# Side-chain replacements in an antibody against an Acinetobacter winged helix-turn-helix protein

The target was a winged helix-turn-helix domain-containing protein from Acinetobacter.

Target sequence, possibly a single domain: MNKENIHIFDRMMQALMIVRSNKMVITSDLVGAFGMSRRTAQRYMLQLEQLGYVRSLPSEFGYEKRYFLSEKSKQLFGGAA

Starting antibody Fv, with heavy (HC) and light (LC) chains each numbered sequentially: VH: EVQLVESGGGLIQPGGSLRLSCVVSGFTPRFYQESWIRQAPGKGLEWVSVITYVGSVYYADSVKGRFTISRDSSQNTLYLQMNSLRAEDTAVYYCARNQGDNNAWGQGTLVTVSS VL: DIQMTQSPSPLSASVGDRVTITCQASQDIDDNVNWYQQKPGKAPKLLIHDTDILDAGVPSRFSGSGSGTDFTFTISSLQPEDIATYYCQQQNIDDRTFGGGTKVEIK

Predicted complex (target, then binder):
């Protein structure tokens, strides 16, 4: 795995952990948490959703899409509760 | 509205140490990063260090091993511990907070490292 | 640290001129470029983030473009109040490095 891919994986795992810890996350939360561009934050969340690790509610006008932990991720984190 | 105020700058001899403080007042968002940036007299901006929301710290190569960034969230204060100071560390030091699309900067504090 | 090579430095132009400043990153940074304006004795002011998105209240004569390693900042019609030093900054990964700056002056 090359250096850039390792960094991307680490950032995406940290993003997933923020969703786990905060119940609900929007794109602006990742921009604030990591200092990444909005496009990068949106890409990370869309990729996590495409892979089934997060789920979202449809966005409303004037509001950012809201992301939540998926059932797949809850099982990975030992979803005993 | 957020305000950042740096303090702790001054004149120090090479090899000395200083600790800078940045007191942040006003709104505190749930997610933010905080940074130190410096500017030598008549020169450009140089990033020094960042502390992320999760507490990870990163440093410019020029200061690694000598400077330590830290944060006391209970007092809304960012710190920069500067050790083994060199003449080339002479600069105005700014603190800044990234709150999503907003970047807030302090007014700066001058550090002069000179014999 | 990712290096940001900024040019030109310095730059002289007349009021009304189109001003173009470029930054080249030492590696691919996607669209993670900010542009700052700094006037003497003041802290820098963010003008553009994410390569091409104007910060709130920034006049439309300012624009940015680029991706990957090559980025451009443009003032479409230079105004007297635009006399300042301009910096690019990357924040793609762990560091937040700045370009060397471009001092813009009126002829």
């Amino acid at each position: 795995m090359n250096k850039e891919n390792i960094h991307i994986f680490d950032r995406m795992m940290q993003a997933l952990m923020i969703v786990r810890s905060n119940k609900m996350v929007i794109t602006s939360d990742l921009v604030g948490a990591f200092g990444m561009s909005r496009r990068t934050a949106q890409r990370y969340m869309l990729q996590l959703e495409q892979l089934g690790y997060v789920r979202s509610l449809p966005s409303e006008f004037g509001y950012e899409k809201r992301y939540f932990l998926s059932e797949k991720s809850k099982q990975l984190f030992g979803g005993a509760a | 509205e957020v305000q950042l105020v740096e303090s702790g700058g001054g004149l120090i001899q090479p090899g000395g140490s200083l600790r800078l403080s940045c007191v942040v007042s006003g709104f505190t968002p749930r997610f933010y990063q905080e940074s130190w940036i410096r500017q030598a007299p008549g020169k450009g901006l140089e990033w020094v260090s960042v502390i992320t929301y999760v507490g990870s710290v990163y440093y410019a190569d020029s200061v690694k091993g000598r400077f330590t960034i830290s944060r006391d969230s209970s007092q809304n204060t960012l710190y920069l511990q500067m050790n083994s100071l060199r003449a080339e560390d002479t600069a105005v030091y700014y603190c800044a907070r990234n709150q999503g699309d907003n970047n807030a900067w302090g007014q700066g504090t001058l550090v002069t490292v000179s014999s | 640290d990712i290096q940001m090579t900024q040019s030109p430095s310095p730059l002289s132009a007349s009021v009304g001129d189109r001003v173009t400043i470029t930054c080249q990153a030492s590696q691919d940074i996607d669209d993670n470029v900010n542009w700052y304006q700094q006037k003497p004795g003041k802290a820098p002011k963010l003008l553009i983030h994410d390569t091409d998105i104007l910060d709130a209240g920034v006049p439309s004569r300012f624009s940015g473009s680029g991706s990957g390693t090559d980025f451009t900042f443009t003032i479409s019609s230079l105004q007297p109040e635009d006399i300042a030093t301009y910096y690019c900054q990357q924040q793609n990964i762990d560091d937040r490095t700045f370009g060397g700056g471009t001092k813009v002056e009126i002829k």

Every structure and outcome here was computed, by predicting the complex and scoring its interface, and none was measured.

## Trial 1: HC F31E

We begin in CDR-H1, where HC F31E reduced predicted binding. It traded an aromatic ring for a negative charge, but neither version could be placed reliably on the target, so no contact explained the drop. The starting design remained the incumbent, our best so far.

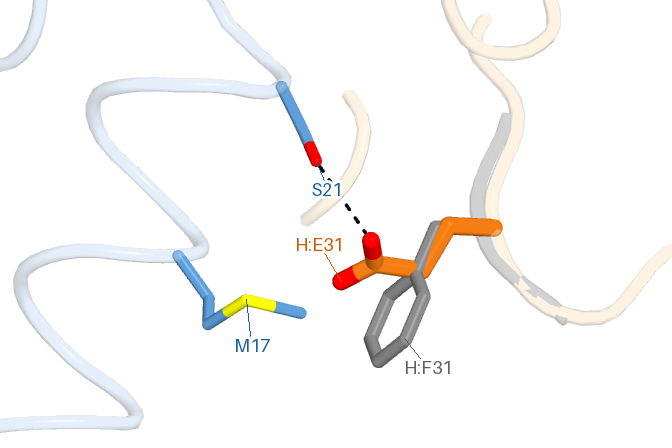
HC F31E near target M17 and S21, with the old binder laid onto the new pose, the old side chain gray, the new one orange and target residues blue. Throughout, dashed lines are the polar contacts of just the one model drawn; the discussion ignores those that don't recur across predictions.

## Trial 2: HC Y53Q and G100F

HC Y53Q in CDR-H2 and HC G100F in CDR-H3 together scored below the incumbent. One removed a ring and the other added one. With the pose still uncertain, neither could be singled out, and both were dropped.

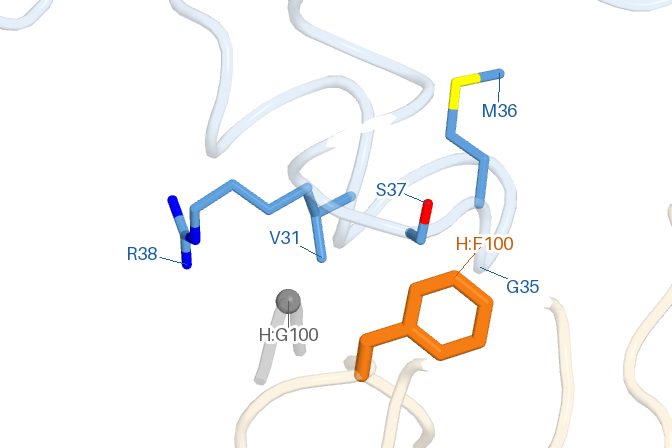
HC G100F near target V31, G35, M36, S37 and R38, with the old binder laid onto the new pose.

## Trial 3: HC R30N

Back in CDR-H1, HC R30N was inferior by the score. A long, positive side chain became short and neutral, but there was no dependable pose to show why that mattered. Arginine stayed.

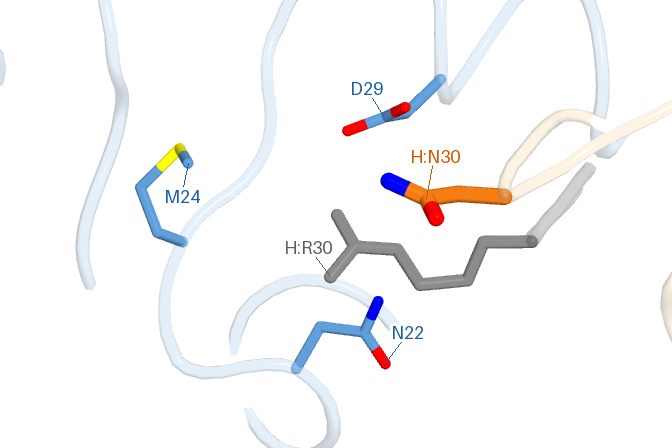
HC R30N with target N22, M24 and D29.

## Trial 4: LC N92E

With LC N92E, in CDR-L3, predicted binding was essentially unchanged. The asparagine had no trustworthy placement, and the glutamate only grazed target R11. Opposite charges can attract, but these formed no salt bridge, and the replacement was not kept.

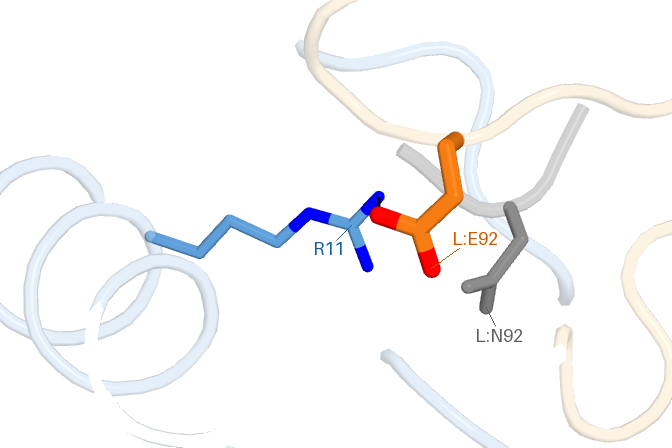
LC N92E with target R11.

## Trial 5: HC F31N

HC F31N, in CDR-H1, scored below the incumbent. A neutral polar group had now failed to match phenylalanine, as the acid had earlier. That hinted at a preference for the ring, although the pose remained too uncertain to show why.

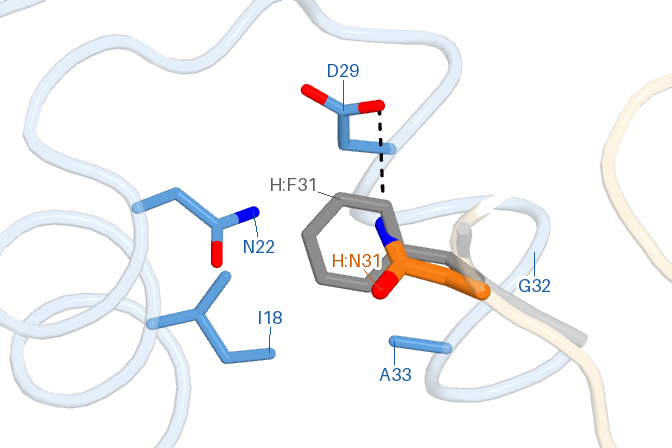
HC F31N with target I18, N22, D29, G32 and A33.

## Trial 6: HC R30K and G100A

Pairing HC R30K in CDR-H1 with HC G100A in CDR-H3 improved predicted binding, and both entered the incumbent. Now, at last, we had a pose to read. HC K30 hydrogen-bonded to target N22, while HC A100 rested against target S28 and V31, all helical residues.

Lysine offers a donor on a flexible arm, and alanine adds a methyl group while restricting the backbone more than glycine does. Either could have helped, but they arrived together, so the credit went to the pair.

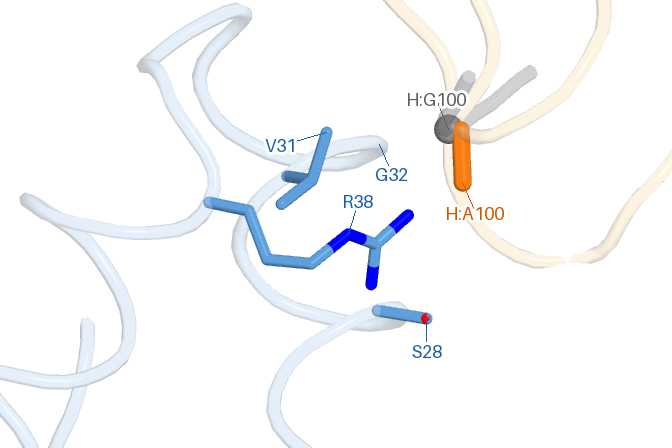
HC G100A with target S28, V31, G32 and R38.

## Trial 7: HC F31L

Predicted binding was sharply reduced by HC F31L. In the incumbent, this CDR-H1 ring lay against target I18, D29, G32 and A33; with leucine, the complex lost its reliable pose.

Notice that leucine is hydrophobic too. Taken with the glutamate and asparagine results, this suggested that the site needed a broad, flat ring, able to lie close to small residues such as glycine and alanine. Phenylalanine stayed.

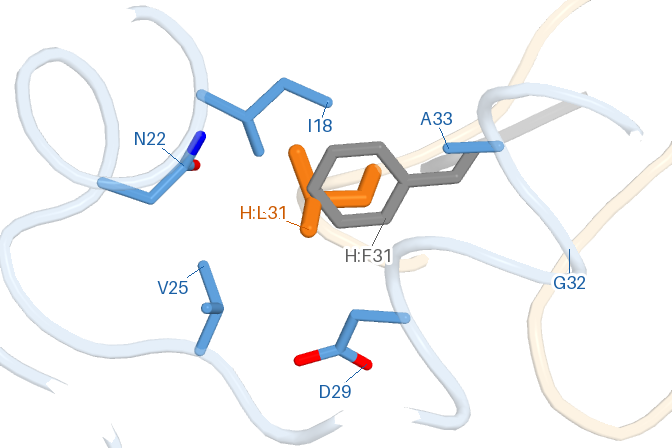
HC F31L with target I18, N22, V25, D29, G32 and A33.

## Trial 8: LC D50Y

In CDR-L2, LC D50Y scored about level with the incumbent. The aspartate had touched target S37, hydrogen-bonded to the backbone of target R38, and used its own backbone to bond with target R39. Tyrosine instead spread across target V31 and the G35–M36–S37 loop, hydrogen-bonding to the M36 backbone.

Elsewhere, LC D52 lost its salt bridge with target R39, and HC Q33 its bond to the target A33 backbone. The wider packing apparently just offset the lost polar contacts, and aspartate was retained.

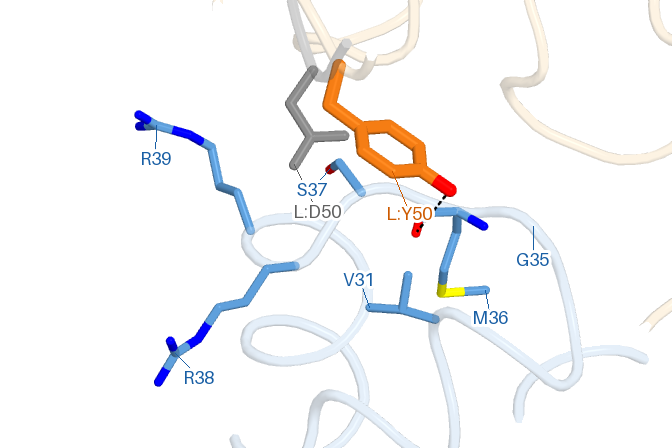
LC D50Y with target V31, G35, M36, S37, R38 and R39.

## Trial 9: HC Q99D

HC Q99D, in CDR-H3, was superior by the score and was carried forward. Its own contacts did not explain this, since both side chains merely brushed target G32.

The differences lay elsewhere. HC Q33 gave up hydrogen bonds to the backbones of target A33 and F34 and gained one to that of G32, and both HC Q33 and LC Q91 settled against target G35. Perhaps the shorter, charged residue helped indirectly, by altering how the antibody's loops sat.

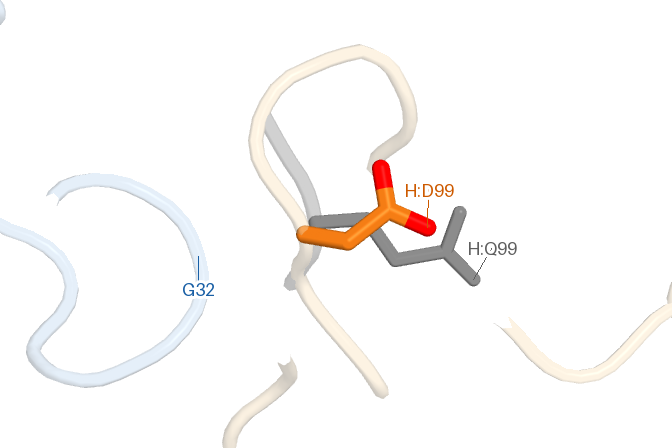
HC Q99D with target G32.

## Trial 10: HC Y53Q

On its own, HC Y53Q scored far below the incumbent. The CDR-H2 tyrosine had leaned against target I18 and A33, with a backbone-to-backbone hydrogen bond to A33. Glutamine left no credible pose.

Glutamine has the same backbone groups, so why should that bond not suffice? Probably the ring's packing was what held the backbone in position. Tyrosine stayed.

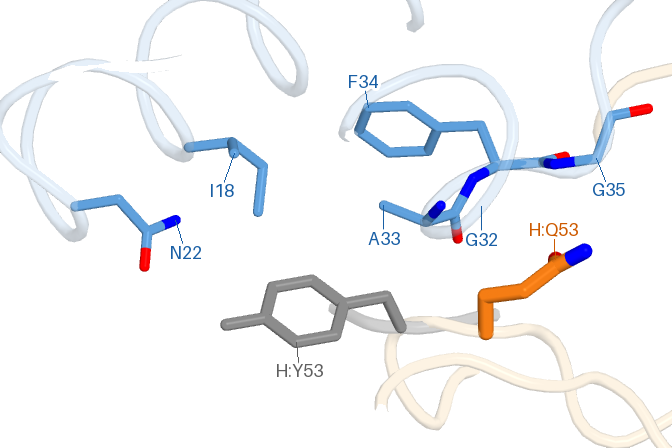
HC Y53Q with target I18, N22, G32, A33, F34 and G35.

## Trial 11: HC N98K

HC N98K, in CDR-H3, made no real difference to predicted binding. Asparagine had skimmed target G32, and the longer lysine skimmed V31 as well. Meanwhile HC Q33 switched its hydrogen bond from the target G32 backbone to that of F34 and lost its packing against G35. The new charge found no partner, and the replacement was left behind.

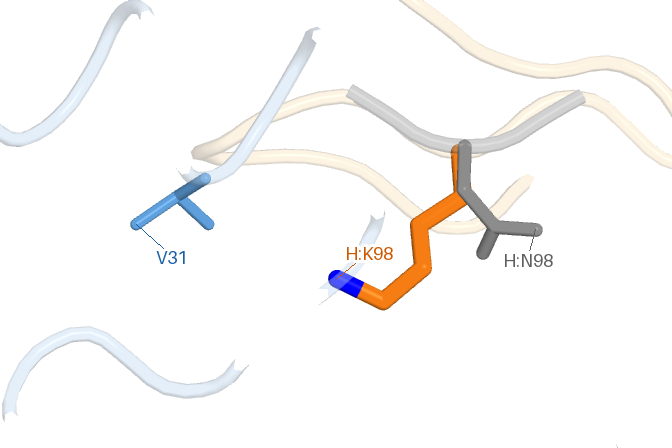
HC N98K with target V31.

## Trial 12: LC Q91R

Predicted binding improved with LC Q91R, in CDR-L3, giving us a new incumbent. Glutamine had both rested against target G35 and hydrogen-bonded to its backbone; arginine kept just the hydrogen bond. A guanidinium group is a good donor to a backbone carbonyl and may have offered better geometry, but the contacts alone did not account for the gain.

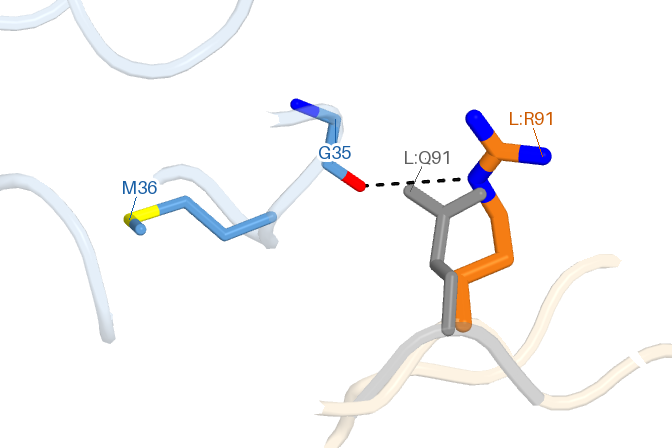
LC Q91R with target G35 and M36.

## Trial 13: LC R91L

At the same position, LC R91L was inferior by the score, so arginine stayed. The hydrogen bond to target G35 gave way to a glancing contact, and LC I93 lost its packing against target E4. Glutamine and arginine can both donate a side-chain hydrogen bond and leucine cannot, which suggested that this loop's backbone was better served by a polar partner.

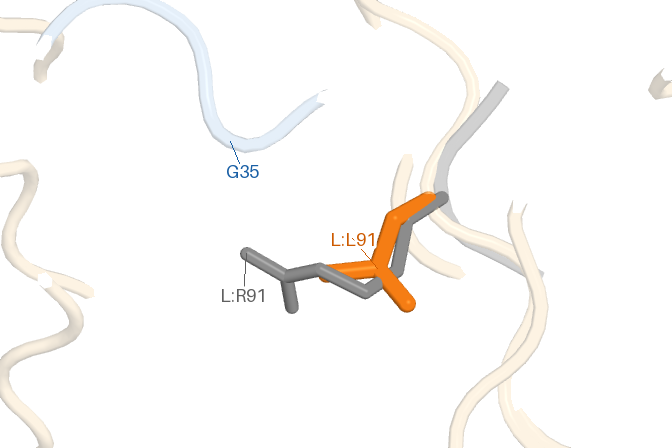
LC R91L with target G35.

## Trial 14: HC T52L

HC T52L, in CDR-H2, scored above the incumbent and took its place. Threonine had hardly reached target A33, whereas leucine nestled against target F34, a natural match of a nonpolar side chain with an aromatic ring.

LC D94 also gained a salt bridge with target R11, while LC I93 lost its contact with target E4. The benefit may therefore have come from both the local packing and the more distant charge pair.

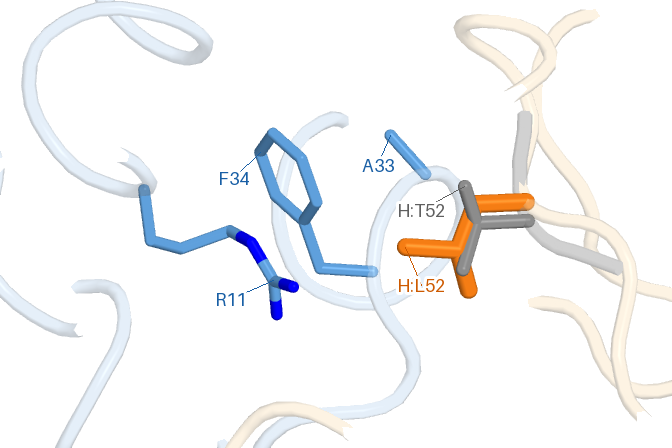
HC T52L with target R11, A33 and F34.

## Trial 15: HC Y53Q

With leucine now next door, HC Y53Q greatly reduced predicted binding and was discarded. Tyrosine's packing against target I18 and A33 disappeared along with its backbone bond to A33, and glutamine held no consistent contact. HC F31 also came away from target N22. Evidently the neighboring leucine could not stand in for the ring.

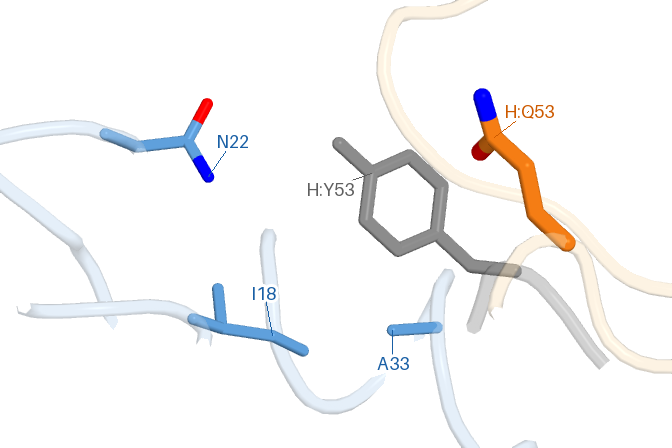
HC Y53Q with target I18, N22 and A33.

## The resulting design

The best design came from trial 14 and carried HC R30K, T52L, Q99D and G100A with LC Q91R. It scored far above the start, and its interface was predicted with confidence.

Final sequence: VH: EVQLVESGGGLIQPGGSLRLSCVVSGFTPKFYQESWIRQAPGKGLEWVSVILYVGSVYYADSVKGRFTISRDSSQNTLYLQMNSLRAEDTAVYYCARNDADNNAWGQGTLVTVSS VL: DIQMTQSPSPLSASVGDRVTITCQASQDIDDNVNWYQQKPGKAPKLLIHDTDILDAGVPSRFSGSGSGTDFTFTISSLQPEDIATYYCQQRNIDDRTFGGGTKVEIK

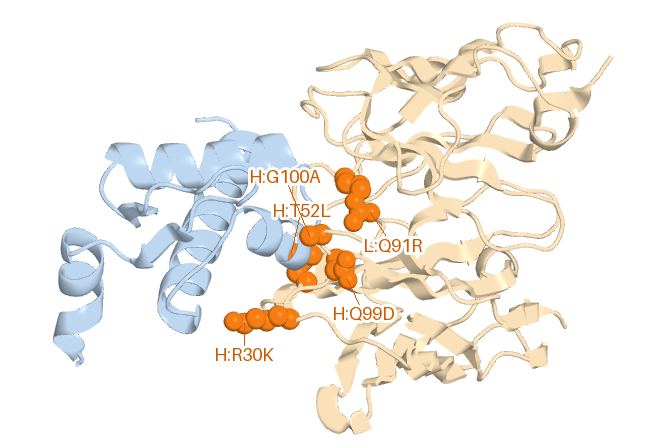
The whole final complex, with the target pale blue, the binder pale orange and side chains that differ from the start as orange spheres.

## What this target wanted from a binder

Above all, the predictions favored aromatic rings at HC F31 and Y53, covering the helical surface around target I18 and A33. Beside them, they favored nonpolar HC L52 against target F34. They also favored, as a pair, the donor HC K30 at target N22 and small HC A100 against target S28 and V31.

Along the target backbone from G32 to G35, the preferred model used hydrogen-bond partners: the backbone of HC Y32 and residues HC Q33, LC R91 and LC R96. Aspartate was preferred at HC 99, apparently for indirect reasons. The target's arginines were met by light-chain acids, with LC D31 and D52 at R39, LC D30 at R43 and LC D94 at R11, though none of those acids was itself varied.

The predictions gave no reward for LC N92E or HC N98K, whose charges only grazed the target, or for LC D50Y, which exchanged polar contacts for packing. They argued against leucine at LC 91 and, most strongly, against giving up the ring at HC 31 or HC 53.